# Side-chain replacements in a minibinder directed at an Acidobacteriota pyrophosphokinase

Target, 2-amino-4-hydroxy-6-hydroxymethyldihydropteridine pyrophosphokinase from Acidobacteriota (possibly a single domain): MTSSKDALSPLRIYIELGSNLGDRERNLAEAIRRLAASRITIVSDSSVYETEPVGFEDQPWFLNQVIEAATSLDAEQTLSIFKAIEAEMGRKQSVRNGPRLIDIDLLFFGEQTIDLPHLKIPHPRAHLRRFVLAPLSEIAPDLRHPRLGKNCAELLHELQDRSQVRLFRQR

Starting design, a 79-residue helical minibinder: MYKELFESLSPEEQELVRKLLKEMDEALKSKGVGEPPRQERKAMRYAAIAAVEEGDEEDWAEHYYREVYLPLRELLRRQ

Structure prediction before any mutation:
Amino acid sequence: MTSSKDALSPLRIYIELGSNLGDRERNLAEAIRRLAASRITIVSDSSVYETEPVGFEDQPWFLNQVIEAATSLDAEQTLSIFKAIEAEMGRKQSVRNGPRLIDIDLLFFGEQTIDLPHLKIPHPRAHLRRFVLAPLSEIAPDLRHPRLGKNCAELLHELQDRSQVRLFRQR
Amino acid sequence: MYKELFESLSPEEQELVRKLLKEMDEALKSKGVGEPPRQERKAMRYAAIAAVEEGDEEDWAEHYYREVYLPLRELLRRQ
């Protein structure tokens, strides 16, 4: 939490969750629980979508969900929390260097643009992925991409990605 | 996801979450605040689950009000 004198006011952020291993829906719920315990305030969650894998065709299908949240942490601190949650959830499956049960991606961090080797905001492929834009447009259709100038509904409409994305659980 | 998380709790934990949310509702009423918008209610619900699972129930409503609710309300008002 922030003080009024020396702390950042909270910003809206958008988080993509994905799971294609184990109990996928439970993994999404557990990630949300851990985020909520980590100075990240969940303010909206999209429906859960079942999605065709992109890039690696022999993978099981994903469940994907986008979360709108608020935080007074900076983007580096936020990413560190995401990585810690991913690691801890993977560690519970007891496989050294094993596959992760959950992917947690930072899509947008307020209106900021950040371009560092380890941290790119907005996420560099968010506007190219139906499994991101469909749930994101459900909860934030008017959110503008700070580099592209278009909102998420427009980006979804123009999207060339033909991968399947279908409703799994209505919000 | 709130429903899935809540249903995964034990009956005792579920009752504690309901107690925290009731205490928060009472705290808001005592401060003259009306029914909060949907996003603020969702934030409170997720935070209550987190508090019960971490064992942070004591004085939770007053702490949440000052440290989370007020800054969140200001953020969401701007949108």

The site spanned a target helix, running through E25, A29, I32, R33, A36 and A37, and the neighbouring strands, which carried L11, R12, T41 to D45 and E68. The binder's N-terminus and helix 1 lay against the target helix, its helix 3 reached both the helix and the strands, and its helix 4 met the region around target P10.

All structures and binding effects described here were computed, and none was measured. Each candidate was built on, and compared with, the best design up to that point, called the baseline. Replacements always refer to binder residues.

## The target helix and its neighbouring strands

Under Y46K, the predicted affinity of the binder fell steeply. In the baseline, Y46 of helix 3 rested against target I32 and I42 and formed a hydrogen bond with target D45. The lysine candidate could not be placed on the target with confidence. Tyrosine offers a broad ring to nonpolar neighbours and a hydroxyl to a carboxylate. Lysine could in principle pair with D45, but its thin, charged side chain was probably a poor cover for the isoleucines.

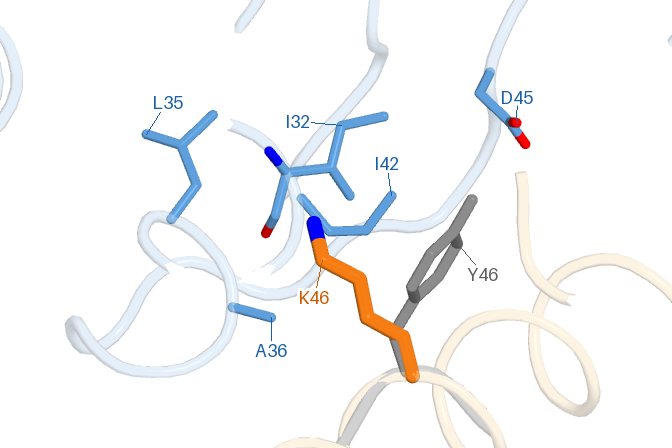
Y46K laid onto the baseline pose near target I32, I42 and D45, with the old side chain in gray, the new one in orange and target residues in blue. Each close-up shows one of several predicted models, with close polar atoms joined by dashes; the text counts only contacts that most of the models share.

For predicted binding, E4Q in helix 1 was inconsequential, and it was not retained. The original glutamate made a salt bridge with target R169 but also sat close to the like charge of target E25. Glutamine instead lay against target E25 and A29. Neutralizing the side chain removed an attraction and a repulsion together, and these changes may have roughly cancelled.

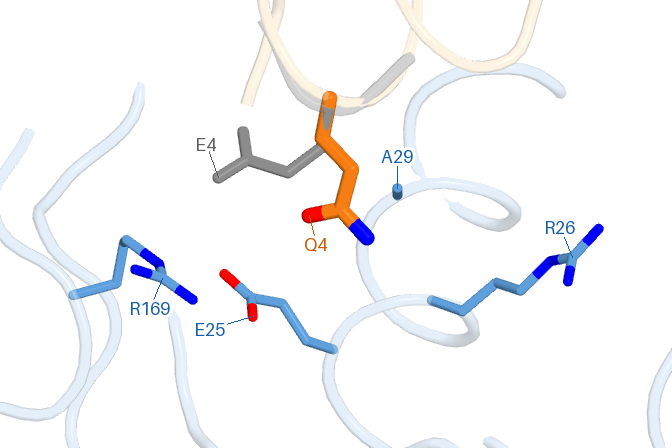
E4Q beside target E25, R26, A29 and R169.

Computationally, the candidate carrying L76H bound much less favorably than the baseline. L76, in helix 4, had only grazed target R12, yet with histidine there the model found no reliable binding arrangement. So marginal a contact did not explain the size of the effect. A polar ring may have disturbed the packing of helix 4 itself.

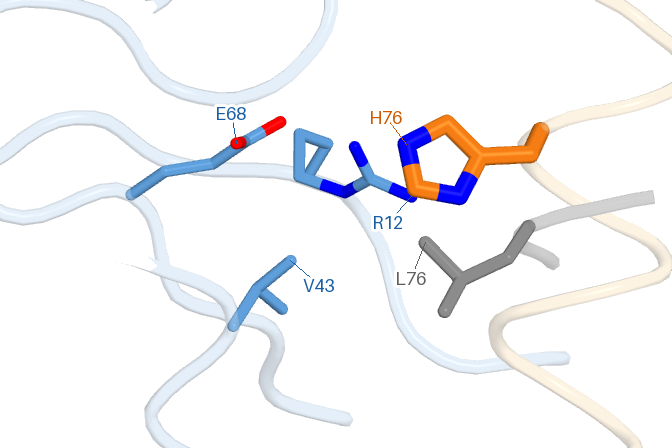
L76H with target R12, V43 and E68.

L5Y greatly loosened the binder's modelled grip on the target. Leucine at this helix 1 position fitted against target A29 and R33, whereas the tyrosine candidate had no dependable docked structure. An alanine and the hydrocarbon stem of an arginine make a suitable seat for an aliphatic side chain, and the longer, rigid ring may not have fitted it.

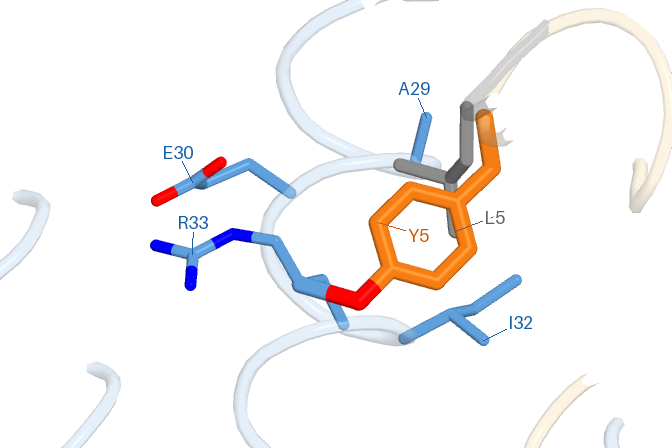
L5Y next to target A29, E30, I32 and R33.

The L75D candidate was predicted to associate far less readily than the baseline. L75 of helix 4 lay across target P10, L11 and R12, and with aspartate the position of the binder became uncertain. The nearby arginine might seem to invite an acid, but the leucine was covering a largely nonpolar surface. A short carboxylate would supply little of that cover and would be costly to withdraw from water.

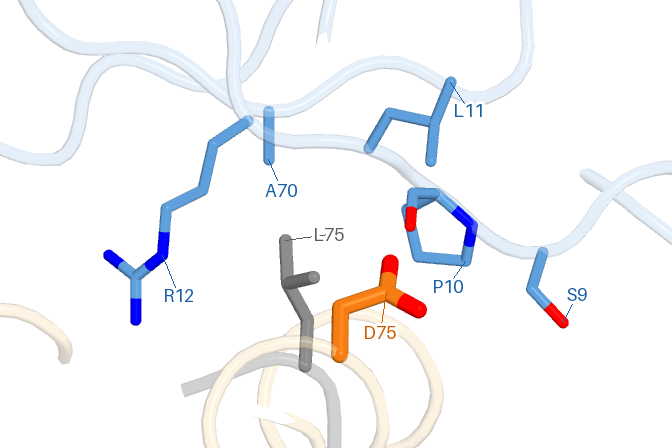
L75D laid onto the baseline pose among target S9, P10, L11, R12 and A70.

E4H gave what was predicted to be a weaker binder. Like glutamine, histidine exchanged the R169 salt bridge and the repulsion from E25 for contact with target E25 and A29. Elsewhere, binder K42 lost touch with target S44, and binder Q79 with target R12. The imidazole ring may have shifted the binder slightly, and simply reaching E25 and A29 was evidently no guarantee of a gain.

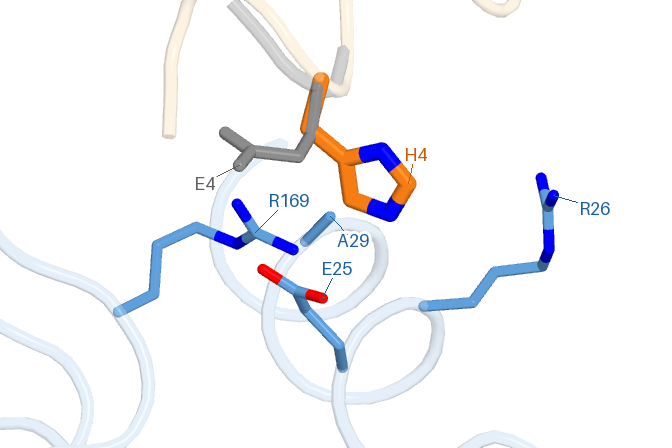
E4H beside target E25, R26, A29 and R169.

## Helix 2 and the loop beyond helix 3

Under D25E, the computed affinity rose, and this candidate became the baseline. Neither aspartate nor glutamate at this helix 2 position held a steady contact with the target, although binder L72 gained one with target T41. The effect therefore appeared to be indirect. Glutamate keeps the charge and generally suits a helix better than aspartate, so it may have steadied the scaffold that presented the binding face.

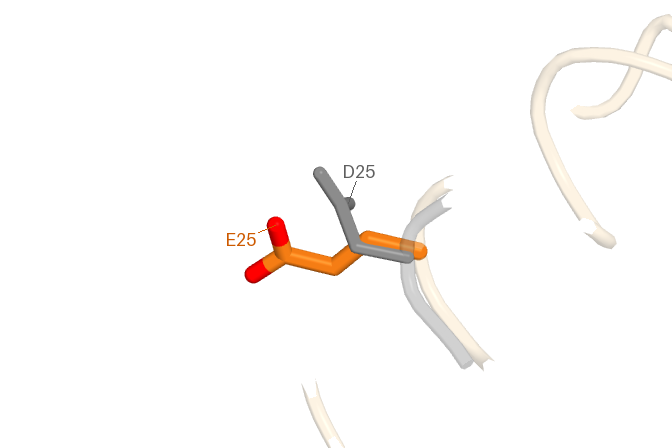
D25E, with no target residue near enough to be drawn.

D56R was very harmful to predicted binding. Position 56, in the loop after helix 3, had no persistent target contact with either side chain. The candidate nevertheless lost the contacts of binder L72 with target T41 and of binder Q79 with target R12. Reversing the charge may have altered the loop and hence the placement of helix 4, but the contacts did not establish a cause.

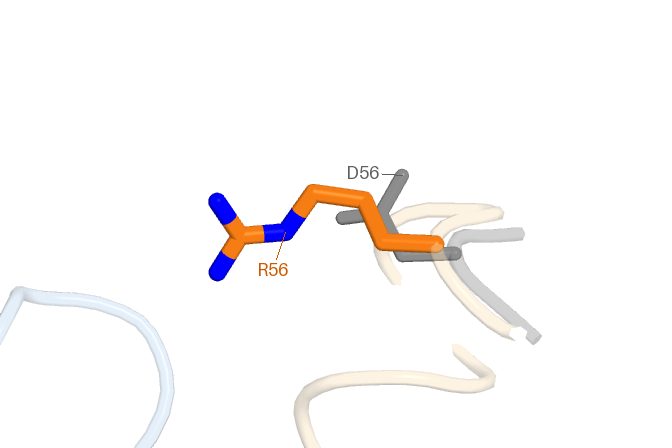
D56R, which has no target residue within drawing range.

## The binder's C-terminal end and target R12

When L75D was tried on the baseline containing D25E, the modelled binding was again far less favorable. Here L75 had a backbone hydrogen bond to target R12 in addition to its packing against P10, L11 and R12. Aspartate once more left the complex without a trustworthy geometry, which supported the inference that this patch needed nonpolar bulk.

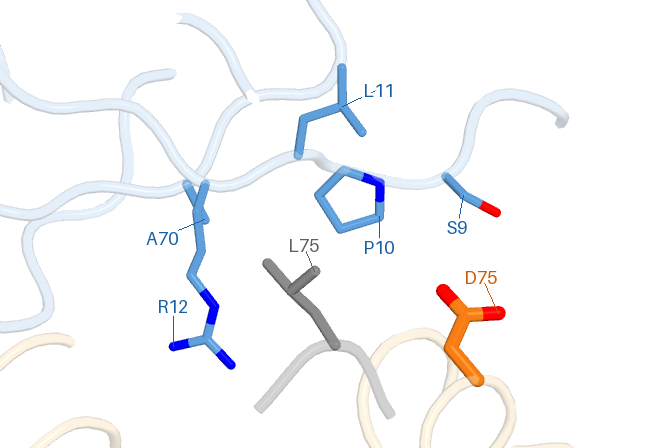
L75D laid onto the pose of the D25E baseline, near target P10, L11 and R12.

With L76F, the predicted hold on the target slackened markedly. Where leucine had merely brushed target R12, phenylalanine pressed against both R12 and V43. However, binder K42 lost its contacts with target V43 and S44, and the backbone hydrogen bond between binder A43 and target I42 disappeared. The ring seemed to gain its local contact at the cost of displacing helix 3 from the strand. Both rings tried at position 76, one polar and one nonpolar, had thus fared much worse than leucine.

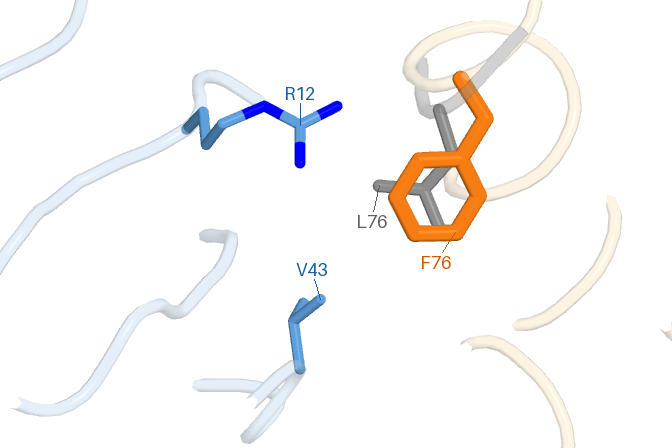
L76F with target R12 and V43.

The Q79I candidate was expected to associate much less readily than the baseline. The terminal glutamine had leaned on target R12, and the isoleucine version yielded no convincing complex. A flexible polar side chain may suit an exposed chain end beside an arginine better than a branched hydrocarbon, although this peripheral contact alone hardly accounted for so large a change.

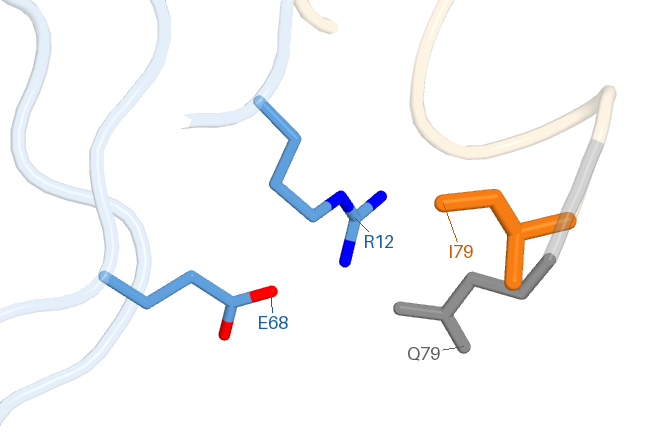
Q79I near target R12 and E68.

## Helices 1 and 3 along the target helix

L5V, Q39F and E53Q, introduced together, produced a far poorer binder by prediction. In the baseline, L5 sat against target A29 and R33. In helix 3, Q39 touched target V43 and hydrogen-bonded to target E68, while E53 both packed and formed a salt bridge with target R33. No reliable placement emerged for the candidate. Valine has less reach than leucine, phenylalanine cannot reproduce the amide's hydrogen bond, and glutamine lacks the charge for a salt bridge, but the loss could not be assigned to any one replacement.

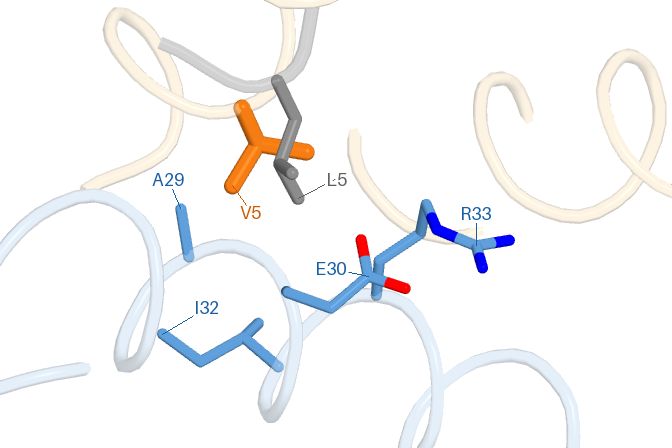
L5V, one of the three replacements in this candidate, beside target A29, I32 and R33.

Under E4L, the modelled affinity moved upward, and the replacement joined D25E in the baseline. Leucine gave up the R169 salt bridge, relieved the repulsion from target E25, and settled against E25 and A29. The gain came even though binder K42 and L72 lost contact with target V43 in this model. Glutamine and histidine had reached the same target residues without benefit, so removing the charge did not seem sufficient. An aliphatic side chain probably better matched the methyl group of A29 and the hydrocarbon portion of E25.

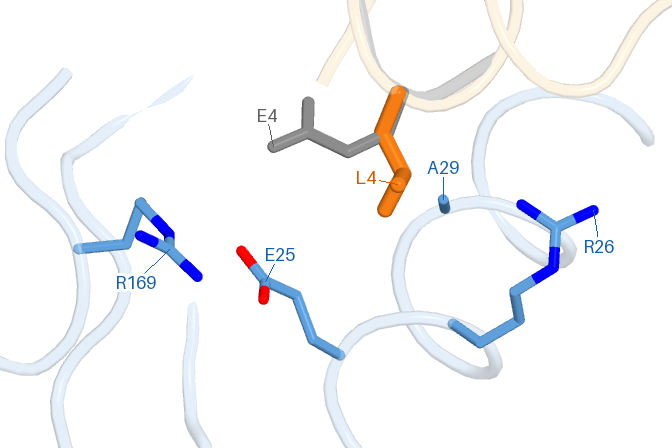
E4L beside target E25, R26, A29 and R169.

The combination of S30A, K31E and E53V was beneficial for predicted binding, and all three were carried forward. Positions 30 and 31, in helix 2, had no lasting target contact before or after. At position 53, valine gave up the salt bridge with target R33 but still packed against it. Binder I49 also came into contact with R33, and binder L75 gained packing against target R12. Valine and isoleucine may have made a good nonpolar bed for the arginine's stem, and alanine may have stabilized helix 2, but the individual contributions were not separated.

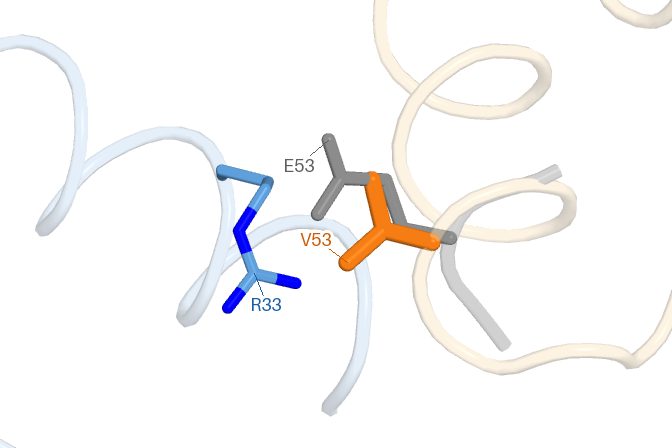
E53V, one of the three replacements in this candidate, next to target R33.

## Helix 4 and the end of helix 3

In the calculations, the E67I candidate bound far less favorably than the baseline. E67 of helix 4 had no steady partner on the target, yet the isoleucine candidate could not be docked with any certainty. The contacts offered no explanation. Exchanging a soluble, helix-compatible glutamate for a β-branched hydrocarbon may have affected the binder's own structure.

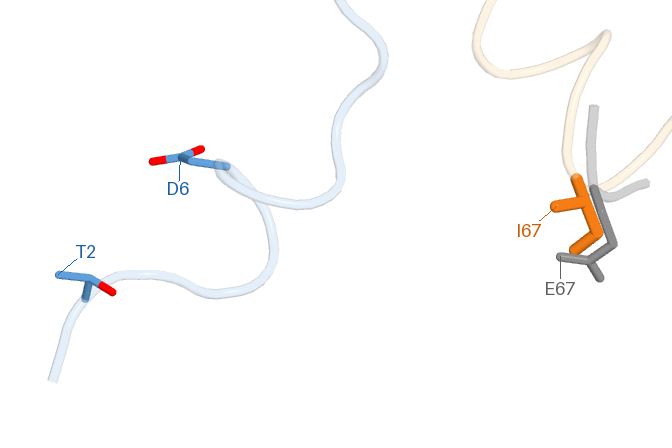
E67I with target T2 and D6.

V53E, L72A and L75A together sharply weakened the computed grip. In the baseline, V53 lay against target R33, L72 against target T41 and V43, and L75 against target P10, L11 and R12. The candidate had no well-defined bound arrangement. Shortening both leucines removed much of the nonpolar surface that helix 4 presented, which was a plausible cause, although the return of glutamate at position 53 could also have contributed.

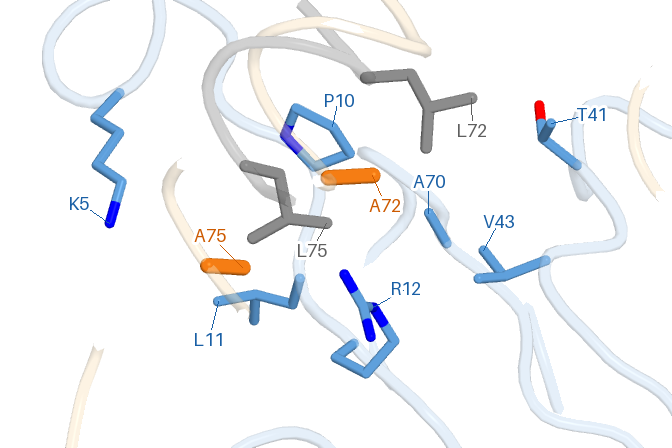
L75A and L72A, two of this candidate's replacements, near target P10, L11, R12, T41 and V43.

With L75A alone, the binder was predicted to associate far less readily than the baseline. Alanine kept the contact with target P10 but no longer reached L11 or R12, and the interface rearranged. Binder L76 met target V43, binder R78 hydrogen-bonded to target S9, and binder K42 replaced R38 as the like charge near target R171. K42 also left target S44, and the backbone hydrogen bond from binder A43 to target I42 was lost. Shortening L75 was therefore enough for a large predicted loss. Together with the aspartate candidates, this suggested that the position needed leucine's reach as well as its nonpolar character.

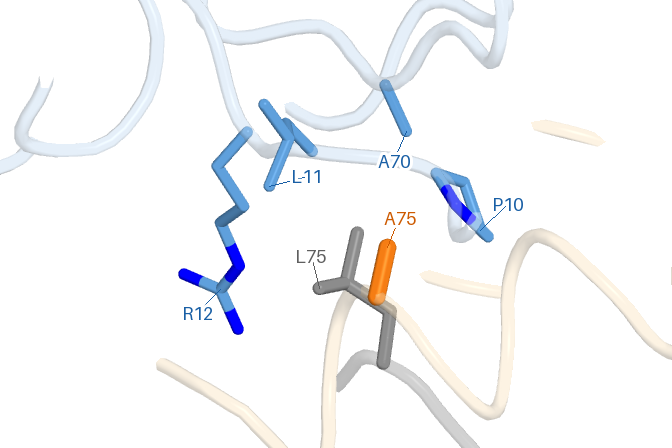
L75A among target P10, L11, R12 and A70.

E54K gave a much weaker binder in the model. In the baseline, E54 at the end of helix 3 formed a salt bridge with target R33 and rested on target A37. Lysine lost the bridge and only skimmed A37. Binder M1 also lost its packing against target Q65, and binder K42 its packing against target S44 and D45. With valine at position 53, E54 was the acidic partner of R33, so reversing its charge probably turned an attraction into a repulsion.

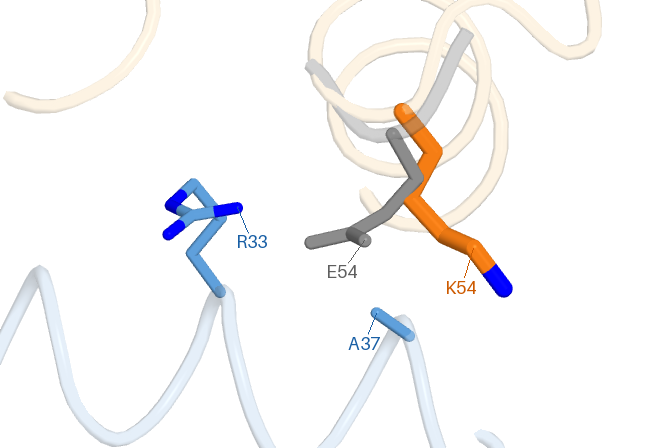
E54K with target R33 and A37.

## The assembled interface

The best design overall carried E4L, D25E, S30A, K31E and E53V. It was predicted to bind far better than the starting design, and its interface was modelled with confidence.

Final design: MYKLLFESLSPEEQELVRKLLKEMEEALKAEGVGEPPRQERKAMRYAAIAAVVEGDEEDWAEHYYREVYLPLRELLRRQ

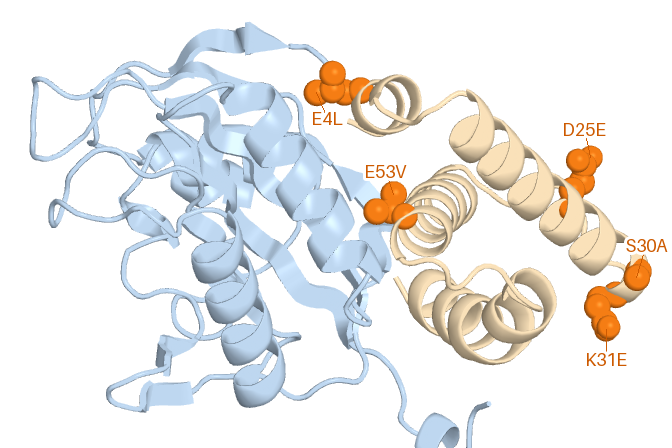
The whole final complex, with the target in pale blue, the binder in pale orange and the side chains that differ from the start as orange spheres.

Along the target helix, the predictions favored aliphatic packing, with binder M1, L4 and L5 around target A29, and binder A50 against target A36 and A37. Target R33 was served by nonpolar contacts from binder L5, I49 and V53, together with an acid at position 54. Between the helix and the strands, position 46 favored tyrosine, which covered target I32 and I42 while hydrogen-bonding to D45.

On the strands, the best model retained the backbone hydrogen bond of binder A43 to target I42, the salt bridge of binder K42 with target D45, and the hydrogen bond of binder Q39 to target E68, although none of these positions was varied alone. Helix 4 supplied P71 against target P10, L72 against target T41 and V43, and above all a full-sized leucine at position 75 across target P10 to R12.

The predictions disfavored tyrosine at position 5, rings at 76, histidine at 4, lysine at 46 or 54, and a short or acidic side chain at 75. They also favored keeping D56, E67 and Q79 over the replacements tried, so a residue with little or no target contact could not be assumed free to change.